Substitutions in an antibody Fv directed at SdhE

The target is the FAD assembly factor SdhE from Gammaproteobacteria.

Target sequence: MRELDRLLERWLEQGWRASPTDEREAFLRLLDSEDDRLWKWFLGHERSDDPQVDALVQRIRSLPH

Starting Fv, numbered sequentially along each chain: VH: QVQLVQSGAEVKKPGASVKVSCKASGYTSTLLQINWMRQAPGQGLEWMGWIFFGTGVTKYADKFQGRVTFTLDTSISTAYMELSRLRSDDTAVYYCARRVIGSPPYFAYWGQGTLVTVSS VL: DVVMTQSPLSLPVTLGQPASISCRSSQSLLYSDGNNYLHWYLQKPGQSPQLLIYKASNRFSGVPDRFSGSGSGTDFTLKISRVEAEDVGVYYCMQSFENPRTFGQGTKLEIK

Predicted complex (target, then binder):
């Protein structure tokens, strides 16, 4: 999934290092998620029912291009 | 083609440590997640946890928390699993398996396995 | 932990005949996205596990169409329509719904 790859790689370059502890823990749970689920969250077709994971997904989606 | 090549068999005494390597040739993405499993002789498969190449963060199965450590050398695309305070029931074949975040399917590619024998 | 229970544990089959392997999970593997996070692997003698079926019913690339998966929720089945000599080995189901990832005990398929 090329668009998902780009979003995650941008997050790793720009956002990860400044992440607070709760956001880092949400990232661990995101990394455990199945790819179809990640795809739906990042396209905006579905919201995660884990509020911290959802907040992280929205933050990653909002990073400048 | 993606290949995962593991280090060779090891024989250890109880109380020692072992470090198994898993080199991911033909692949360099930061989205690589290496998962570790083991299989005791005549037994099924057991998941031990994973390490994420992009950040080096790890997740350990509770059973192995405190005894297992995953590390990386990203310059040679290699993951390591170190298991400490070995017991005879740690005798098993240890496997690494590849997952790339965003790329189905889950655990499509496995290393060849590394036999670790723990004997007195 | 999600317990995965396979049956049978030993499956002698006549060459060319069908085979069926059951996998039951201690909790539903059906997520709200409509996917079942249940996968099937074959470990041939002396080899690493290889993926056959992912997300209950999807054949992995290069897997013959005599292999099919079905089921939902807690009950899953792997079927081989006509067993060939190369199908010998141990079959495992695995769940990726939650941590820890867990495997069934394995079903050893042999040609009788």
């Amino acid at each position: 999934m090329r668009e998902l790859d780009r979003l995650l790689e941008r997050w790793l370059e720009q956002g990860w290092r400044a992440s607070p502890t709760d956001e880092r823990e949400a990232f661990l749970r995101l990394l455990d998620s199945e790819d179809d689920r990640l795809w739906k969250w990042f396209l905006g077709h579905e919201r995660s029912d884990d509020p911290q994971v959802d907040a992280l997904v929205q933050r990653i989606r909002s990073l400048p291009h | 083609q993606v290949q995962l090549v593991q280090s060779g068999a090891e024989v250890k005494k109880p109380g020692a440590s072992v470090k198994v390597s898993c080199k991911a040739s033909g692949y360099t993405s930061t989205l690589l997640q290496i998962n570790w499993m083991r299989q005791a002789p005549g037994q099924g498969l057991e998941w031990m946890g994973w390490i994420f190449f992009g950040t080096g963060v790890t997740k350990y199965a509770d059973k192995f928390q405190g005894r297992v450590t995953f590390t990386l050398d990203t310059s040679i695309s290699t993951a390591y699993m170190e298991l400490s305070r070995l017991r005879s029931d740690d005798t098993a074949v240890y496997y690494c398996a590849r997952r790339v975040i965003g790329s189905p399917p889950y655990f499509a590619y496995w290393g060849q396995g590394t036999l670790v024998t723990v004997s007195s | 932990d999600v317990v995965m229970t396979q049956s049978p544990l030993s499956l002698p089959v006549t060459l060319g005949q069908p085979a069926s392997i059951s996998c039951r999970s201690s909790q539903s593997l059906l997520y709200s996205d409509g996917n079942n996070y249940l996968h099937w692997y074959l470990q041939k003698p002396g080899q690493s596990p290889q993926l056959l079926i992912y997300k209950a019913s999807n054949r992995f690339s290069g897997v013959p169409d005599r292999f099919s998966g079905s089921g939902s929720g807690t009950d899953f089945t792997l079927k081989i329509s006509r067993v060939e000599a190369e199908d010998v080995g141990v079959y495992y189901c695995m769940q990726s719904f939650e941590n820890p990832r867990t495997f069934g005990q394995g079903t050893k398929l042999e040609i009788k």

Every complex described here is a computed model, and every binding outcome is a prediction drawn from such models, not a measurement.

The first mutant has aspartate in place of heavy Ser103, a CDR-H3 residue whose backbone hydrogen-bonds to target Asp35. Computed binding goes up sharply, and this becomes the running best. The aspartate forms a salt bridge with target Arg2, which also bonds to the backbone of heavy Ile101. These gains probably outweigh a new approach of like charges, light Asp33 and target Asp36.

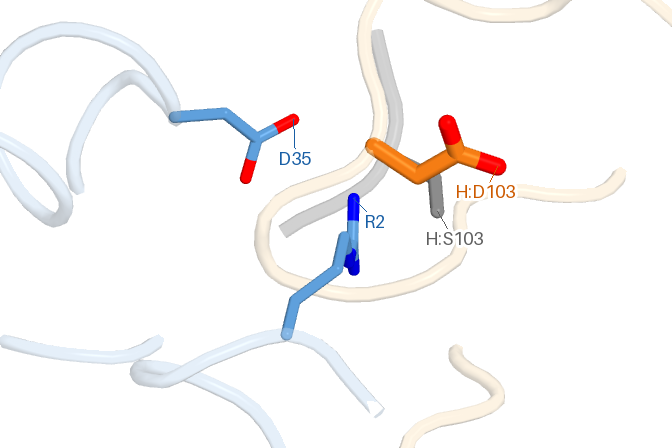
Aspartate in place of heavy Ser103 beside target Arg2 and Asp35, with the old side chain gray, the new one orange and target residues blue. These views use one predicted model apiece and draw its polar contacts as dashes; the text goes by what most predictions agree on, which may be fewer bonds.

Next comes proline in place of heavy Thr30, which grazes target Glu9 and Leu12 from CDR-H1. The substitution is predicted to be strongly deleterious. No reliable complex emerges, so contacts cannot explain the result, though proline may distort the loop backbone.

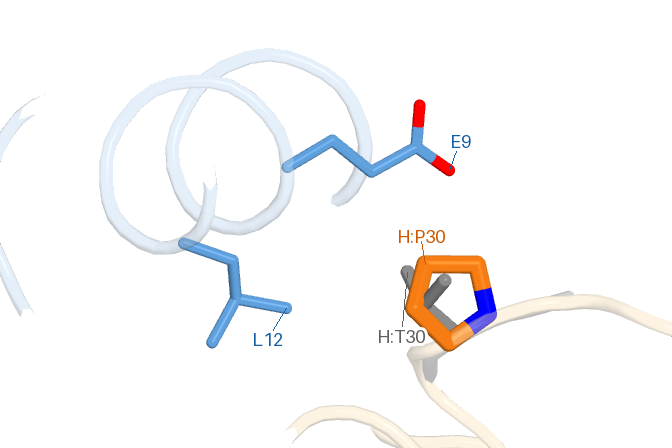
Proline in place of heavy Thr30, with target Glu9 and Leu12.

Heavy Arg99 in CDR-H3 pairs with target Asp35 and hydrogen-bonds to the backbone of target Leu31 and Ser33. Tyrosine in its place is expected to hurt badly. The binding geometry becomes uncertain, plausibly because a neutral phenol cannot reproduce arginine's charge and fan of hydrogen-bond donors.

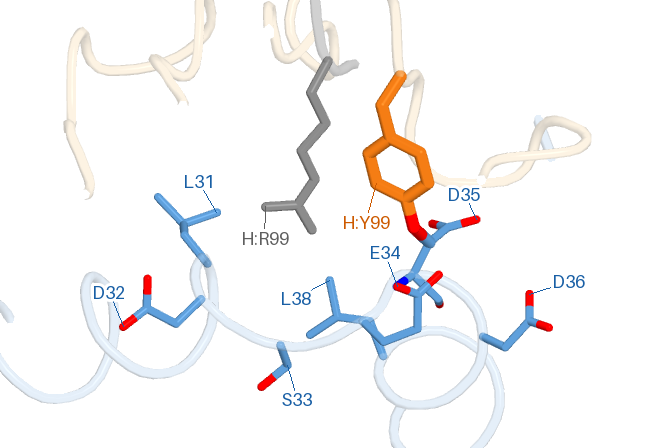
Tyrosine in place of heavy Arg99, with target Leu31, Ser33 and Asp35.

In CDR-H2, serine goes in place of heavy Thr55, which rests against target Trp16. Computed binding falls steeply, and the model cannot place the antibody with confidence. Serine lacks threonine's methyl group, which may be needed against the indole ring.

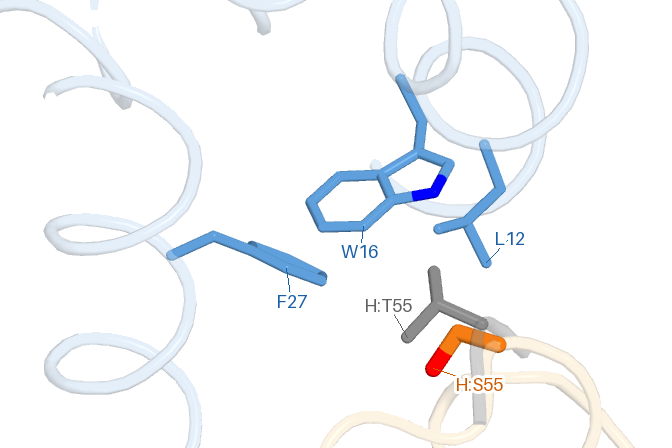
Serine in place of heavy Thr55, overlaid on the earlier complex near target Leu12, Trp16 and Phe27.

Heavy Gly102 in CDR-H3 hydrogen-bonds through its backbone to target Arg2, Asp35 and Trp39. With methionine in its place, the mutant underperforms in silico. The new side chain reaches target Leu4, Leu8, Leu38 and Trp39, but the backbone bond to Trp39 disappears, as do the loop's links to Arg2. Packing by a flexible chain apparently does not repay these losses.

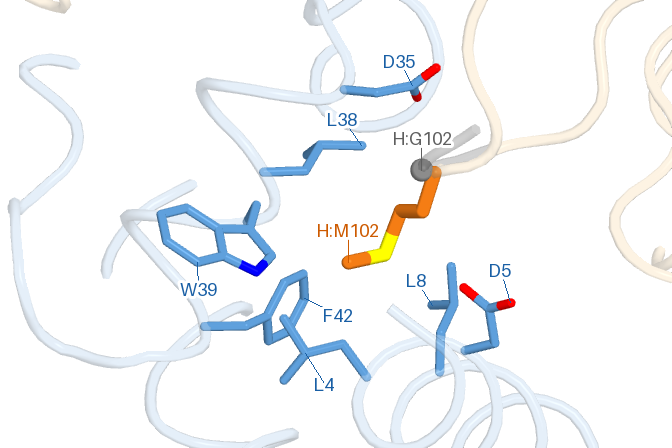
Methionine in place of heavy Gly102, with target Leu4, Leu8, Leu38 and Trp39.

Another mutant carries valine in place of heavy Thr55, the neighbor of target Trp16. It is predicted to impair binding severely and gives no dependable structure. Valine keeps threonine's branched shape but lacks its hydroxyl. Together with the serine result, this suggests that both methyl and hydroxyl matter.

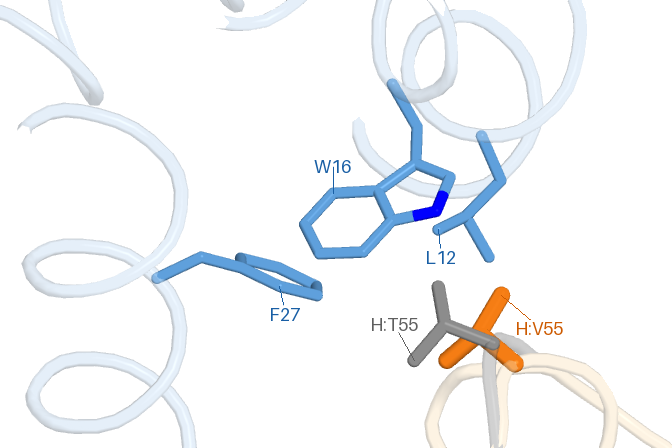
Valine in place of heavy Thr55, overlaid on the earlier complex near target Leu12, Trp16 and Phe27.

Heavy Ile101 in CDR-H3 lies against target Leu31, its backbone bonded to target Arg2. Tyrosine in its place is expected to hurt. The ring touches target Leu8, Leu31 and Leu38, and a hydrogen bond forms to the Leu31 backbone. However, the residue's Arg2 bond is lost, along with that between heavy Gly102 and target Trp39, so the added bulk may displace the loop.

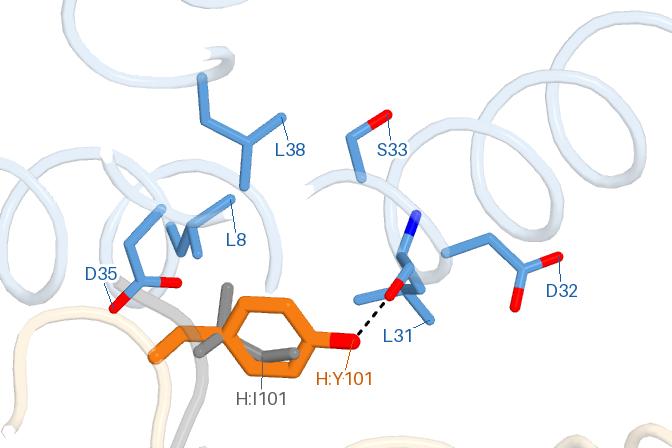
Tyrosine in place of heavy Ile101, with target Leu8, Leu31 and Leu38.

Asparagine is then put in place of heavy Thr58, a CDR-H2 residue in marginal contact with target Leu28. Computed binding goes down markedly, and the complex is poorly defined. So faint a contact does not explain so large an effect.

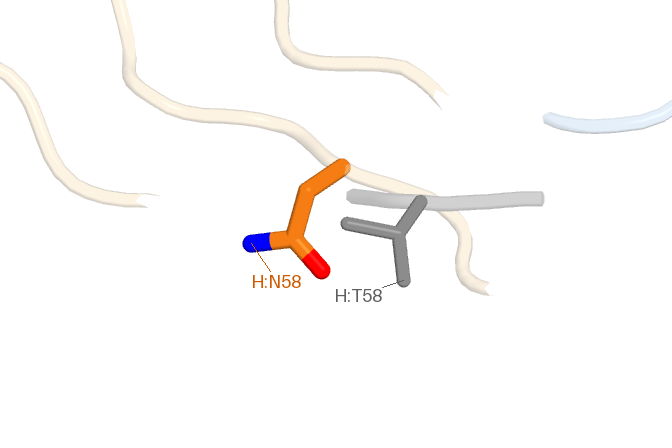
Asparagine in place of heavy Thr58, with no target residue near enough to draw.

Heavy Leu31 in CDR-H1 leans on target Asp5 and Leu8. Valine in its place is predicted to be highly deleterious. There is no trustworthy arrangement to inspect, but the shorter side chain may fail to reach this target helix.

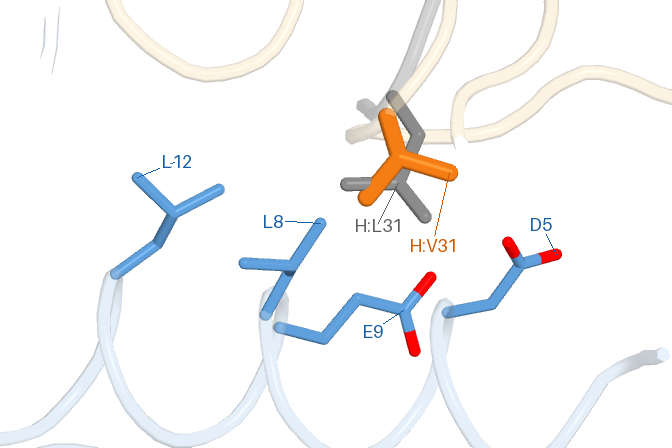
Valine in place of heavy Leu31, with target Asp5, Leu8, Glu9 and Leu12.

The next substitution is glutamate in place of heavy Tyr106, which brushes target Glu34 and Asp35 from CDR-H3. It underperforms in silico by a wide margin, with no well-determined binding mode. Losing the ring or adding a carboxylate beside acidic residues could be responsible in this background.

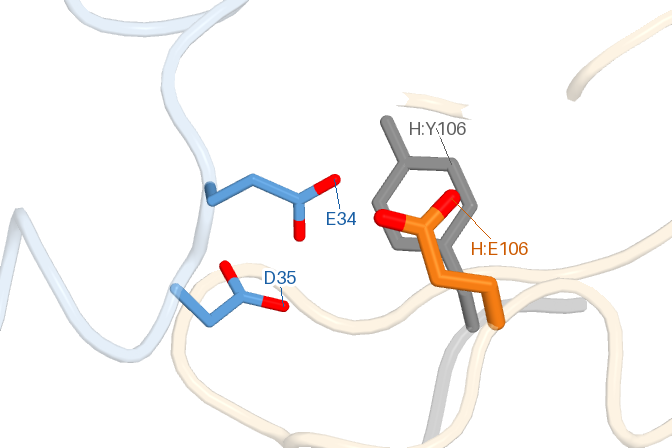
Glutamate in place of heavy Tyr106, overlaid on the earlier complex near target Glu34 and Asp35.

Phenylalanine now goes in place of heavy Gly102, whose backbone bonds to target Arg2, Asp35 and Trp39. It is predicted to improve binding and joins heavy Asp103 in the running best. The ring settles among target Leu4, Asp5, Leu8, Leu38, Trp39 and Phe42. As with methionine, the loop gives up Arg2, including the heavy Asp103 salt bridge, but here the backbone bonds to both Asp35 and Trp39 survive. A rigid aromatic group seems to fill this hydrophobic pocket well enough to justify the exchange. Light Asp33 also no longer crowds target Asp36.

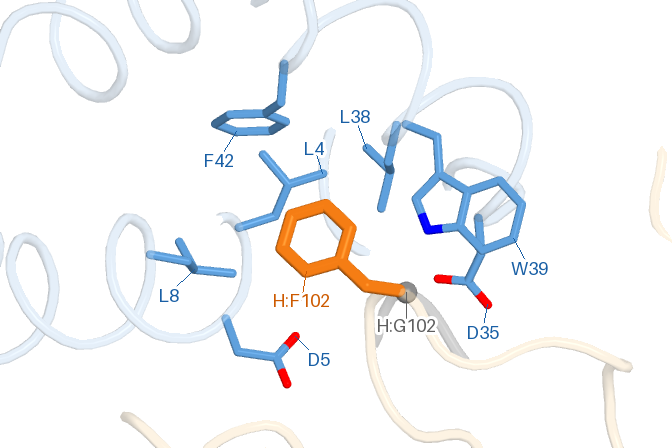
Phenylalanine in place of heavy Gly102, with target Leu4, Leu8, Leu38, Trp39 and Phe42.

Light Asp33 in CDR-L1 forms a salt bridge with target Lys40 in the running best. Lysine in its place is predicted to be beneficial and is carried forward. The new residue has no stable partner, but hydrogen bonds appear between light Tyr31 and target Glu46, light Tyr37 and target Asp36, and heavy Thr30 and target Glu9. The benefit may be indirect, through a small shift of the interface or a better charge match to the target's acidic stretch.

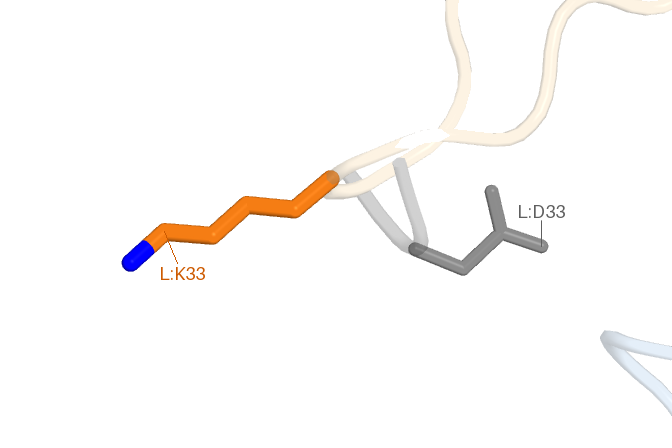
Lysine in place of light Asp33, with the previous binder overlaid on the new complex and no target residue near enough to draw.

In this background, glutamate again goes in place of heavy Tyr106, which now packs against target Glu34. The substitution is predicted to be neutral and is not kept. The glutamate stays against Glu34 despite their like charges, while light Lys55 gains a salt bridge to that target residue, perhaps offsetting the repulsion. The cost of a substitution can thus depend on the rest of the binder.

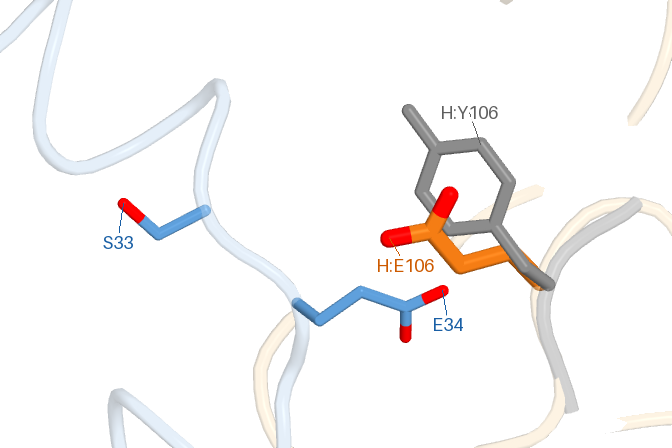
Glutamate in place of heavy Tyr106, with target Ser33 and Glu34.

Heavy Leu31 now contacts target Asp5, Leu8 and Glu9. With tryptophan in its place, computed binding drops greatly. The indole retains only the Leu8 contact. In addition, heavy Thr30 loses target Glu9, heavy Phe52 leaves target Leu12, and the salt bridge from heavy Lys59 to target Asp32 breaks. Since valine also fares poorly, the site probably requires a close fit in size and shape.

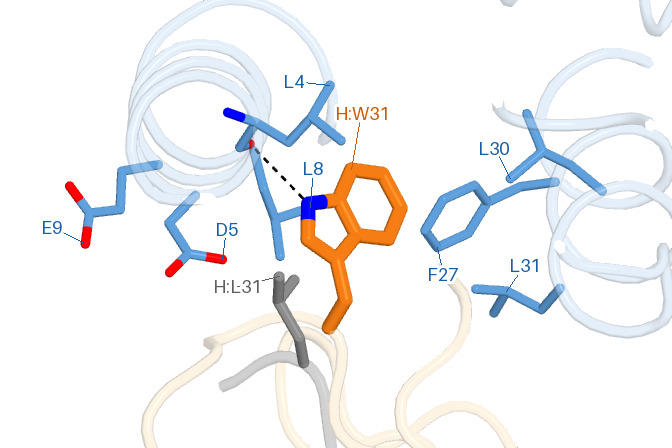
Tryptophan in place of heavy Leu31, with target Asp5, Leu8 and Glu9.

Leucine is next put in place of heavy Phe102, which occupies the pocket around target Leu8, Trp39 and Phe42. It is expected to hurt. Leucine touches target Leu4, Leu38 and Trp39 but misses Asp5, Leu8 and Phe42, and its backbone trades the Asp35 bond for one to Arg2. As with methionine, hydrophobicity without the ring's breadth appears insufficient.

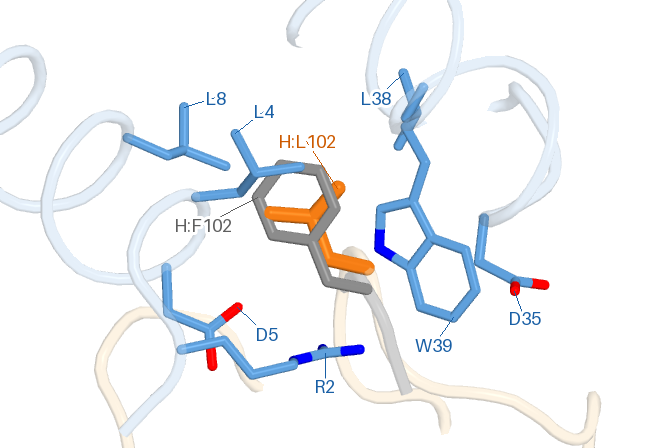
Leucine in place of heavy Phe102, with target Arg2, Leu4, Leu38 and Trp39.

Heavy Asp103 at this stage only skims target Asp35. Asparagine in its place leaves computed binding about level, and the aspartate stays. The amide makes the same faint contact, although heavy Thr30 loses its bond to target Glu9. With the Arg2 salt bridge already gone, the charge here probably matters little.

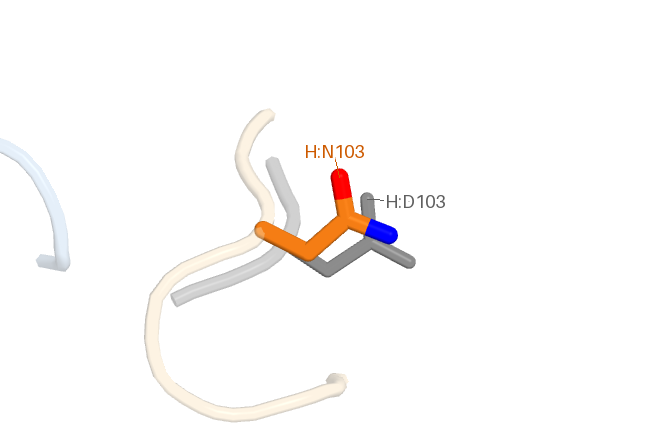
Asparagine in place of heavy Asp103, with no target residue near enough to draw.

The best design overall has aspartate in place of heavy Ser103, phenylalanine in place of heavy Gly102 and lysine in place of light Asp33. It far outperforms the starting Fv in silico, and its interface is modeled with confidence.

Final sequence: VH: QVQLVQSGAEVKKPGASVKVSCKASGYTSTLLQINWMRQAPGQGLEWMGWIFFGTGVTKYADKFQGRVTFTLDTSISTAYMELSRLRSDDTAVYYCARRVIFDPPYFAYWGQGTLVTVSS VL: DVVMTQSPLSLPVTLGQPASISCRSSQSLLYSKGNNYLHWYLQKPGQSPQLLIYKASNRFSGVPDRFSGSGSGTDFTLKISRVEAEDVGVYYCMQSFENPRTFGQGTKLEIK

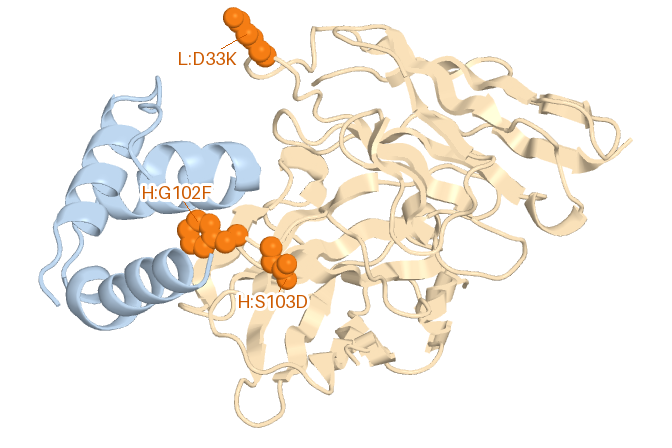
The whole final complex, with the target pale blue, the binder pale orange and side chains that differ from the start as orange spheres.

The predictions favor a binder that covers the hydrophobic faces of the SdhE helices and offers polar partners to the acidic stretch from target Asp32 to Asp36. For packing, they prefer phenylalanine at heavy 102, medium-sized aliphatic residues in heavy Leu31 and Ile101, and threonine at heavy 55. Heavy Trp50, Phe52 and Val57, which are not varied, complete that surface. The acidic stretch is met by the positive charges of heavy Arg99, heavy Lys59 and light Lys55, supported by light-chain hydrogen bonds, and lysine is favored over aspartate at light 33.

Aspartate at heavy 103 seems useful chiefly when it can reach target Arg2, and glutamate at heavy 106 is at best tolerated. The predictions disfavor tyrosine at heavy 99 or 101, valine or tryptophan at heavy 31, methionine or leucine at heavy 102, proline at heavy 30, asparagine at heavy 58, and even conservative substitutions at heavy 55.